Mutating an antibody Fv against NrdH-redoxin

The target, NrdH-redoxin from Actinomycetota: MGVPVSDVTIYWRPMCGYCETLKASLSRRGVTYRTVDIWRDRSKAEIVRAATGGDEIVPTVQVGDRFFVNPSADEVVAALGG

The starting Fv: VH: QVQLVQSGAEVKKPGSSVKVSCKASGGTSDFYRISWVRQAPGQGLEYLGYIIPDFGITRYNQKFKGRVTITADKSTSTAYMELSSLRSEDTAVYYCARDEINVTGGPQLDYWGQGTMVTVSS VL: DVVMTQSPLSLPVTLGQPASISCRSSQSLVNALGQNQLYWFQQRPGQSPRRLIYKASNRDSGVPDRFSGSGSGTDFTLKISRVEAEDVGVYYCMQRLRAIATFGQGTKLEIK

The two are predicted to dock like this:
Amino acid sequence: MGVPVSDVTIYWRPMCGYCETLKASLSRRGVTYRTVDIWRDRSKAEIVRAATGGDEIVPTVQVGDRFFVNPSADEVVAALGG
Amino acid sequence: QVQLVQSGAEVKKPGSSVKVSCKASGGTSDFYRISWVRQAPGQGLEYLGYIIPDFGITRYNQKFKGRVTITADKSTSTAYMELSSLRSEDTAVYYCARDEINVTGGPQLDYWGQGTMVTVSS
Amino acid sequence: DVVMTQSPLSLPVTLGQPASISCRSSQSLVNALGQNQLYWFQQRPGQSPRRLIYKASNRDSGVPDRFSGSGSGTDFTLKISRVEAEDVGVYYCMQRLRAIATFGQGTKLEIK
Repeated sequence: MGVPVSDVTIYWRPMCGYCETLKASLSRRGVTYRTVDIWRDRSKAEIVRAATGGDEIVPTVQVGDRFFVNPSADEVVAALGG
Repeated sequence: QVQLVQSGAEVKKPGSSVKVSCKASGGTSDFYRISWVRQAPGQGLEYLGYIIPDFGITRYNQKFKGRVTITADKSTSTAYMELSSLRSEDTAVYYCARDEINVTGGPQLDYWGQGTMVTVSS
Repeated sequence: DVVMTQSPLSLPVTLGQPASISCRSSQSLVNALGQNQLYWFQQRPGQSPRRLIYKASNRDSGVPDRFSGSGSGTDFTLKISRVEAEDVGVYYCMQRLRAIATFGQGTKLEIK
């Protein structure tokens, strides 16, 4: 069994238009990713606040050890390639 | 490189308001935070609050809640801090500072304006 | 509020000698990512503050390697291995664990 490891995690919440746009764009490009709904999992909101310097700004995307606040799909793809 | 240029010094009477501007030039950030920090003569640094323009987020130090209003005009790359009901103890140099929030690293107050002296006297 | 306490508040140092500034916080500055949210700033006479150290131990670009930061949790130290005349000024620690930052009182470094 290969490991098609998605090193992409999208921290999001319901009613977030930017979040839905990003997920749709990444899906169209064939990028696999995990999602974390920070309204459902409040402990993960602390990760978002740590990455953004105190605020629950979504979408926040984790690629490996790096966090990107409201990135474009191009930026996420660029982070994966390099 | 980001450069922050602030409006000039002001002399104000007690009870009035002051509005200080902070214009950014340069920079490549998708998302940024503009903070306001003041320093009374011979004293230390005191944080007032911040704005993140792209997300419409403002936060204020509770000490100044009700007297401080922080705004931004993205079309001119300018942030503003307005302090109302001025008192003599509000005499200070007011700084703006900017940091980027779109990449995990070392955020927090990377770039500082030159400061704006506000003197409150009768 | 997170209270930041610096010591000493006044630090006379002989040129070429080391200097050490302590900063303590009233609560741990470690965030959910395991990062210490402690920052050091230098303010030379008549100038705006300049960041020296971010996340407790990381030197900013262009900061001389004689400056170093250390510590974790609640206790932090800024060290200058060999003080130079240009190092005169006031040094502040700052926390940004919470959205509203707080500063230490400042340490005035002077050449004696």

The site centred on the target's Gly53–Val58 loop, the preceding helix, and the stretch from Phe67 to Asn70. The heavy chain covered target Asp55 and Ile57 and made backbone hydrogen bonds to Phe67 and Val69, while the light chain rested against the helix.

Antibody residues are labelled heavy or light and numbered sequentially along each chain; unlabelled residues are the target's. All structures and binding effects here were computed, and only experiments could confirm them.

Trial 1. With heavy p.Ile101Asn and light p.Leu33Phe, predicted affinity fell relative to the start. Light Leu33 had nestled against Ala50, Ala51 and Phe67, while heavy Ile101 had grazed Thr52, Ile57 and Val69. The variant could not be placed reliably, but a bulky ring or a polar amide may have suited these largely nonpolar patches poorly.

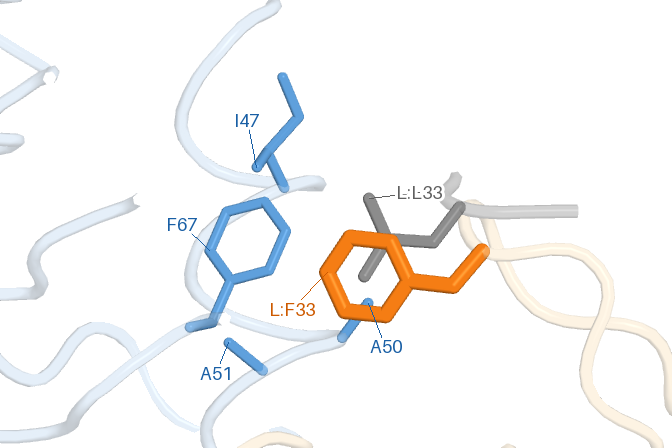
Light p.Leu33Phe near Ala50, Ala51 and Phe67, with the old side chain gray, the new one orange and target residues blue. Each close-up shows one of several predicted models, with close polar atoms joined by dashes; the text goes by what most predictions agree on, which may be fewer bonds.

Trial 2. Heavy p.Thr104Gln, light p.Leu33Arg and light p.Gln35Ser had a strongly negative predicted effect. Heavy Thr104 had hydrogen-bonded to the Phe67 backbone, and light Gln35 had brushed Ala50. The new contacts were uncertain, though putting a charge on light Leu33's hydrophobic patch was a plausible cost.

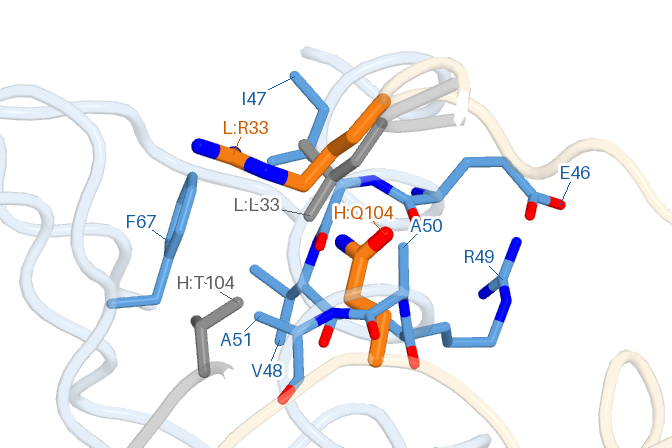
Light p.Leu33Arg and heavy p.Thr104Gln, overlaid on the earlier pose near Ala50, Ala51 and Phe67.

Trial 3. The variant carrying heavy p.Phe31Leu, heavy p.Ile101Ala and light p.Leu33Lys was predicted to bind far more weakly. Heavy Phe31 had leaned on Asn70. No dependable structure emerged; shrinking two hydrophobic side chains and charging a third may have removed too much packing.

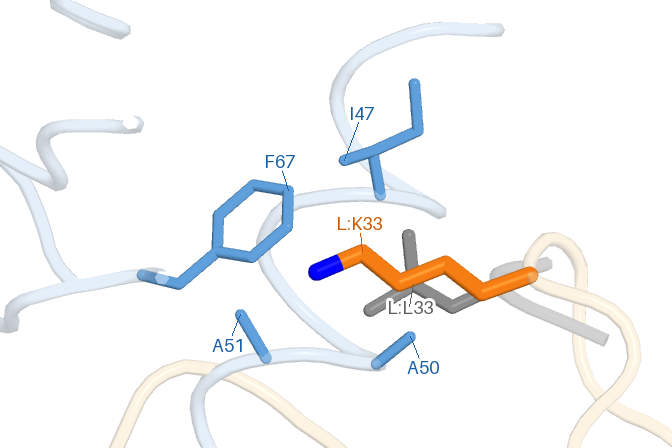
Light p.Leu33Lys, overlaid on the earlier pose near Ala50, Ala51 and Phe67.

Trial 4. Heavy p.Ile101Leu with light p.Gln35Ile left predicted affinity about the same. Heavy Leu101 settled against Val69, while light Ile35 lost the glancing contact with Ala50. A similarly sized hydrophobic residue seemed acceptable at heavy 101, but the starting design remained the current lead.

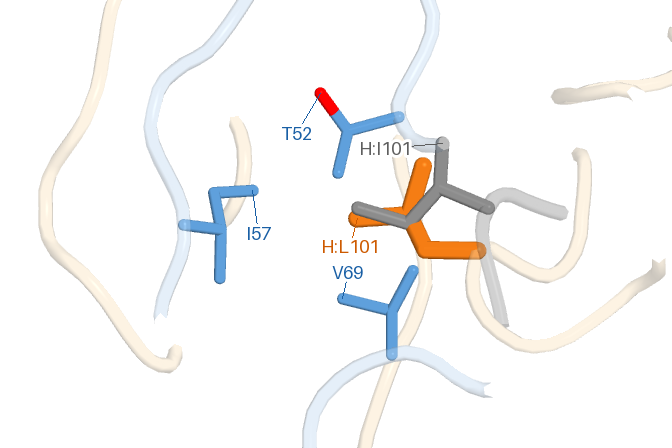
Heavy p.Ile101Leu beside Thr52, Ile57 and Val69.

Trial 5. After heavy p.Ile57Pro, p.Ile101Thr and p.Thr104Asn, the modelled interface deteriorated sharply. Heavy Ile57 had lain against target Asp55 and Ile57. Proline might have distorted CDR-H2 while the other mutations disturbed CDR-H3 along the target strand, but the pose was too uncertain to tell.

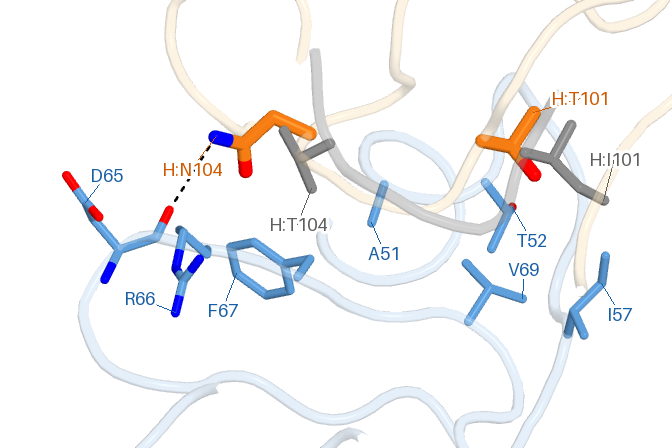
Heavy p.Thr104Asn and p.Ile101Thr with target Ile57, Phe67 and Val69.

Trial 6. Heavy p.Ile52Phe, p.Arg59Tyr and p.Gln108Arg were expected to make a much weaker binder. Heavy Ile52 and Gln108 had only skimmed the target loop, whereas heavy Arg59 had formed a salt bridge with Asp55. Tyrosine could not supply that charge, one possible cost in a complex whose geometry stayed unresolved.

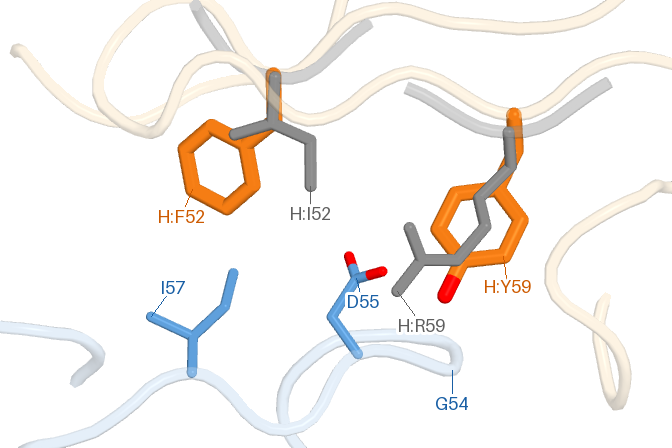
Heavy p.Ile52Phe and p.Arg59Tyr near target Gly54, Asp55 and Ile57.

Trial 7. Combining heavy p.Phe55Ser, heavy p.Thr104Ile and light p.Leu33Val made predicted affinity fall steeply. Heavy Phe55 had covered target Ile57, and the other two positions had met Phe67. Serine and valine may have been too short to preserve the packing, though there was no trustworthy pose to check.

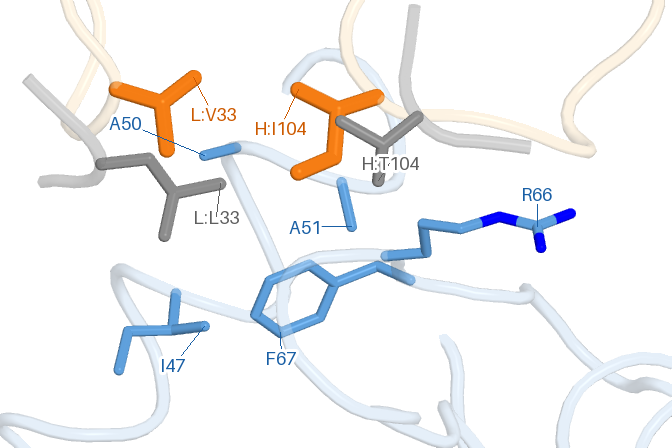
Heavy p.Thr104Ile and light p.Leu33Val around Ala50, Ala51 and Phe67.

Trial 8. With heavy p.Ser29Asp, heavy p.Thr104Val and light p.Ala99Gly, the modelled interface improved. Heavy Val104 still met Phe67 but lost the hydrogen bonds, light Gly99 grazed Gly53 as well as Gly54, and heavy 29 remained without steady contact. Elsewhere, heavy Ile101 gained packing on Thr52, and light Arg98 approached the like-charged Arg49. These mixed changes did not clearly explain the gain. All three mutations entered the current lead.

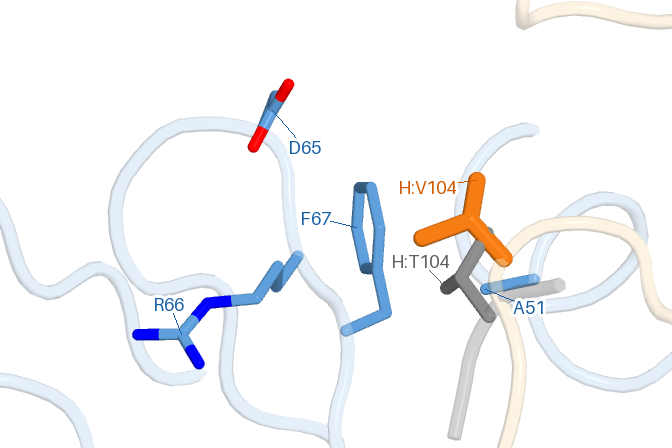
Heavy p.Thr104Val beside Ala51, Arg66 and Phe67.

Trial 9. For heavy p.Ile52Asn and p.Gln108Ser, the predicted effect was negative. Heavy 52 lost its faint contact with Asp55, and heavy Ile101 no longer packed against Thr52. Heavy 108 had no steady contact before or after, so the added polarity near target Ile57 seemed the likelier cause.

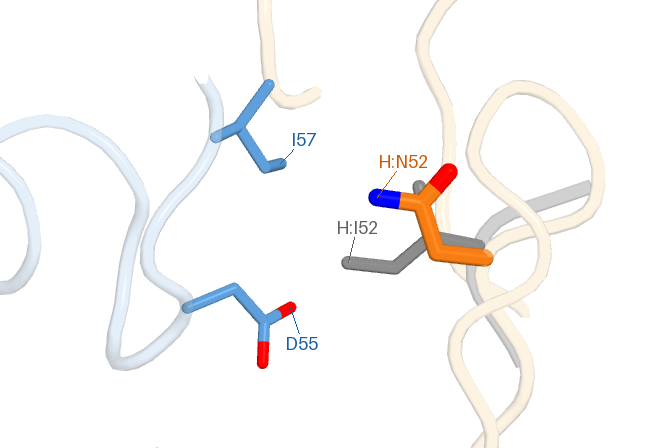
Heavy p.Ile52Asn next to target Asp55 and Ile57.

Trial 10. Heavy p.Tyr50Val and p.Asn102Lys came next, and predicted affinity rose. Heavy Tyr50's hydrogen bond to Asp55 disappeared, and neither new side chain held a steady contact. However, heavy Ile52 now packed against target Asp55 and Ile57, and heavy Phe55 reached Tyr18. This resettling of CDR-H2 may have outweighed the packing lost between heavy Ile57 and Asp55, and between heavy Ile101 and Thr52. The variant became the current lead.

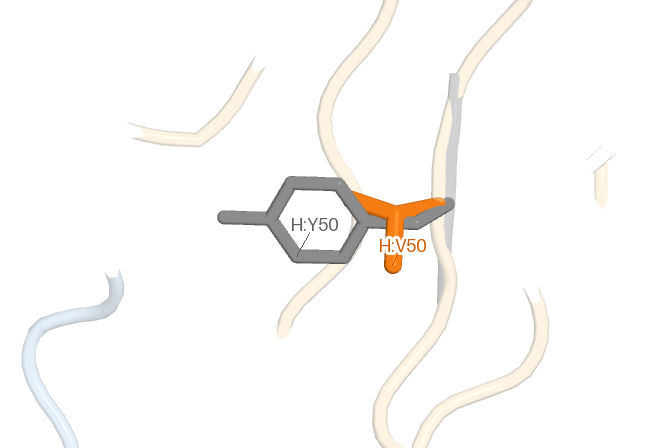
Heavy p.Tyr50Val, with the old binder overlaid on the new pose and no target residue close enough to draw.

Trial 11. Adding heavy p.Phe31Tyr and light p.Leu97Phe gave a design predicted to bind more weakly. Heavy Tyr31 gained a hydrogen bond to Asn70 and heavy Arg59 paired with Asp55, while light 97 lost its slight contacts with Arg49 and Gly54. Hydrogen bonds from heavy Gly105 and Gln108 to the backbones of Ala51 and Gly53 also vanished, perhaps costing more than the new bonds returned.

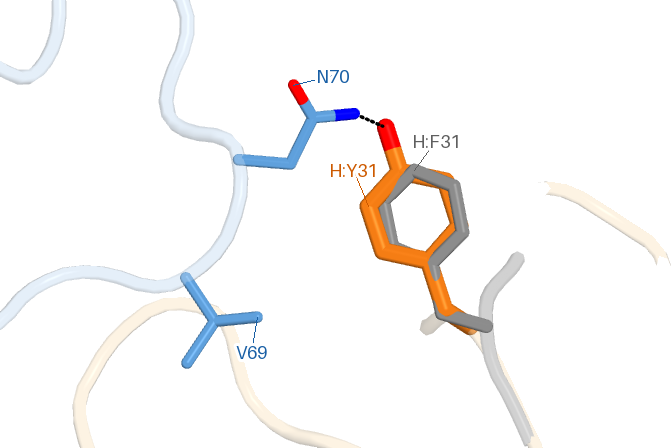
Heavy p.Phe31Tyr beside Val69 and Asn70.

Trial 12. Heavy p.Ile101Thr, heavy p.Gln108His and light p.Asn31Trp produced a large fall in predicted affinity. Heavy Ile101 had packed against target Ile57 and Val69, heavy Gln108 had bonded to Gly53, and light Asn31 had rested on Ala50. Lost hydrophobic contact or crowding by tryptophan could have contributed, but the new arrangement was unclear.

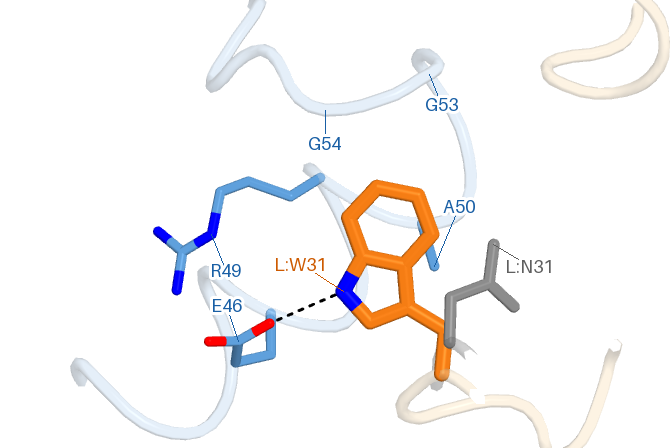
Light p.Asn31Trp near Glu46, Arg49 and Ala50.

Trial 13. With heavy p.Asp54Asn, p.Phe55Leu and p.Val104Ile, the modelled interface deteriorated greatly. Heavy Phe55 had spanned target Tyr18, Ile57 and Asn70; leucine reached only Ile57, suggesting that the broad ring mattered. Heavy 54 stopped brushing Tyr18, heavy 104 and Gly105 lost their hold on Ala51, and heavy Ile57 lost its packing. New bonds from heavy Arg59 to Asp55 and heavy Lys102 to Asn70 apparently could not compensate.

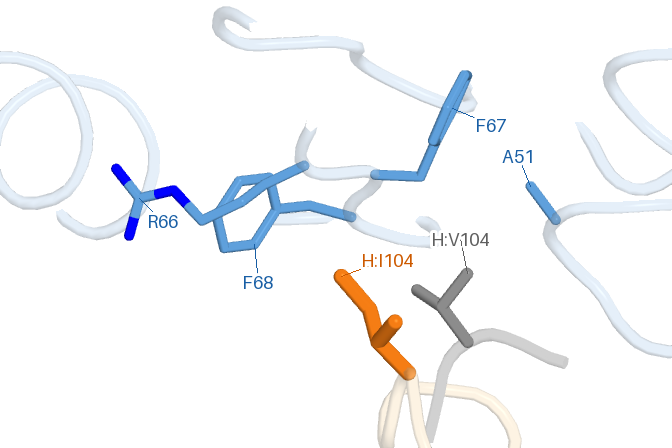
Heavy p.Val104Ile near Ala51, Phe67 and Phe68.

Trial 14. The design with heavy p.Phe31Asn, p.Gly106Arg and p.Pro107His was predicted to bind more tightly. Heavy Asn31 traded packing on Asn70 for a hydrogen bond. Where proline had made no steady contact, heavy His107 lay against Thr52 and Gly53 and bonded to the Gly53 backbone; heavy Arg106 found no lasting partner. Heavy Lys102 gained a salt bridge to Glu75 and a bond to the Asn70 backbone. Together these plausibly outweighed the contacts that heavy Val104 and Gly105 lost around Ala51 and Phe67. All three mutations joined the current lead.

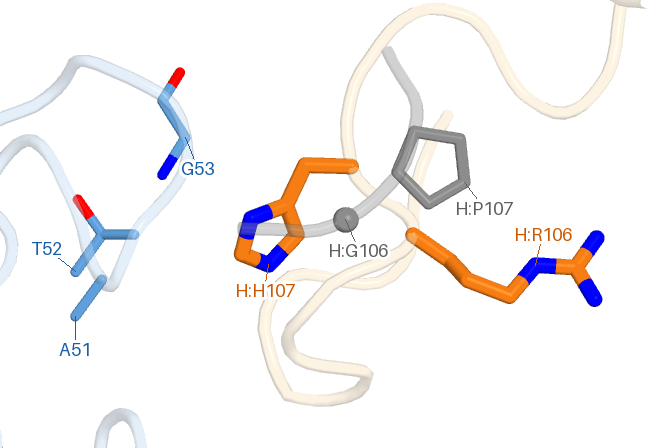
Heavy p.Pro107His and p.Gly106Arg with Ala51, Thr52 and Gly53.

Trial 15. Light p.Ala32Tyr, p.Leu33Arg and p.Arg96Lys were expected to give a far weaker binder. Light Tyr32 kept alanine's contacts with Glu46 and Ile47, but light Arg33 lost Ala51. Light Lys96 retained the Asp55 salt bridge without the bond to the Gly53 backbone, hinting that arginine's branched head had offered more than charge.

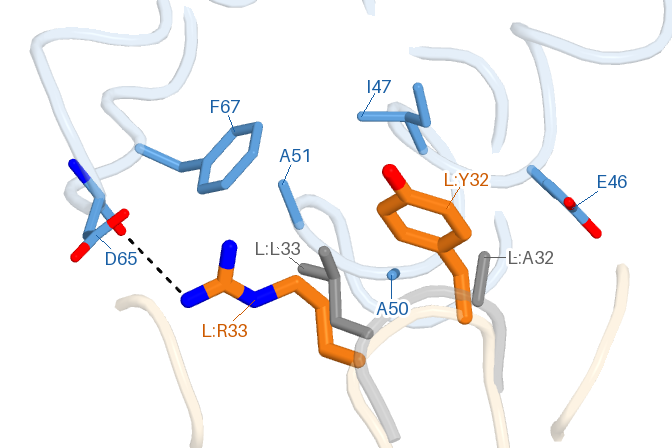
Light p.Leu33Arg and p.Ala32Tyr near Glu46, Ile47, Ala50, Ala51 and Phe67.

The best design came from trial 14 and was predicted to bind far more tightly than the start. It carried heavy p.Ser29Asp, p.Phe31Asn, p.Tyr50Val, p.Asn102Lys, p.Thr104Val, p.Gly106Arg and p.Pro107His, plus light p.Ala99Gly.

Its sequence: VH: QVQLVQSGAEVKKPGSSVKVSCKASGGTDDNYRISWVRQAPGQGLEYLGVIIPDFGITRYNQKFKGRVTITADKSTSTAYMELSSLRSEDTAVYYCARDEIKVVGRHQLDYWGQGTMVTVSS VL: DVVMTQSPLSLPVTLGQPASISCRSSQSLVNALGQNQLYWFQQRPGQSPRRLIYKASNRDSGVPDRFSGSGSGTDFTLKISRVEAEDVGVYYCMQRLRGIATFGQGTKLEIK

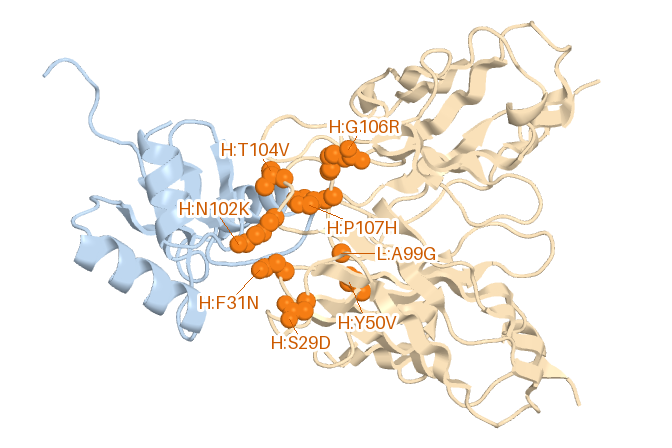
The final complex, with the target pale blue, the binder pale orange and side chains that differ from the start as orange spheres.

What did this target want from a binder? Mutations always came in groups, so the preferences at each position are inferences. The predictions favored hydrophobic cover on two patches: light Leu33 over Ala50, Ala51 and Phe67, and heavy Ile52, aromatic heavy Phe55 and isoleucine or leucine at heavy 101 over target Tyr18, Ile57 and Val69. Around these, they favored matched polar partners: heavy Arg33 and light Arg96 for Asp55, heavy His107 and Gln108 for the Gly53 backbone, heavy Asn31 for Asn70, and heavy Lys102 for Glu75. They disfavored combinations that replaced light Leu33 or heavy Ile52, shrank heavy Phe55, or made heavy 101 small or polar.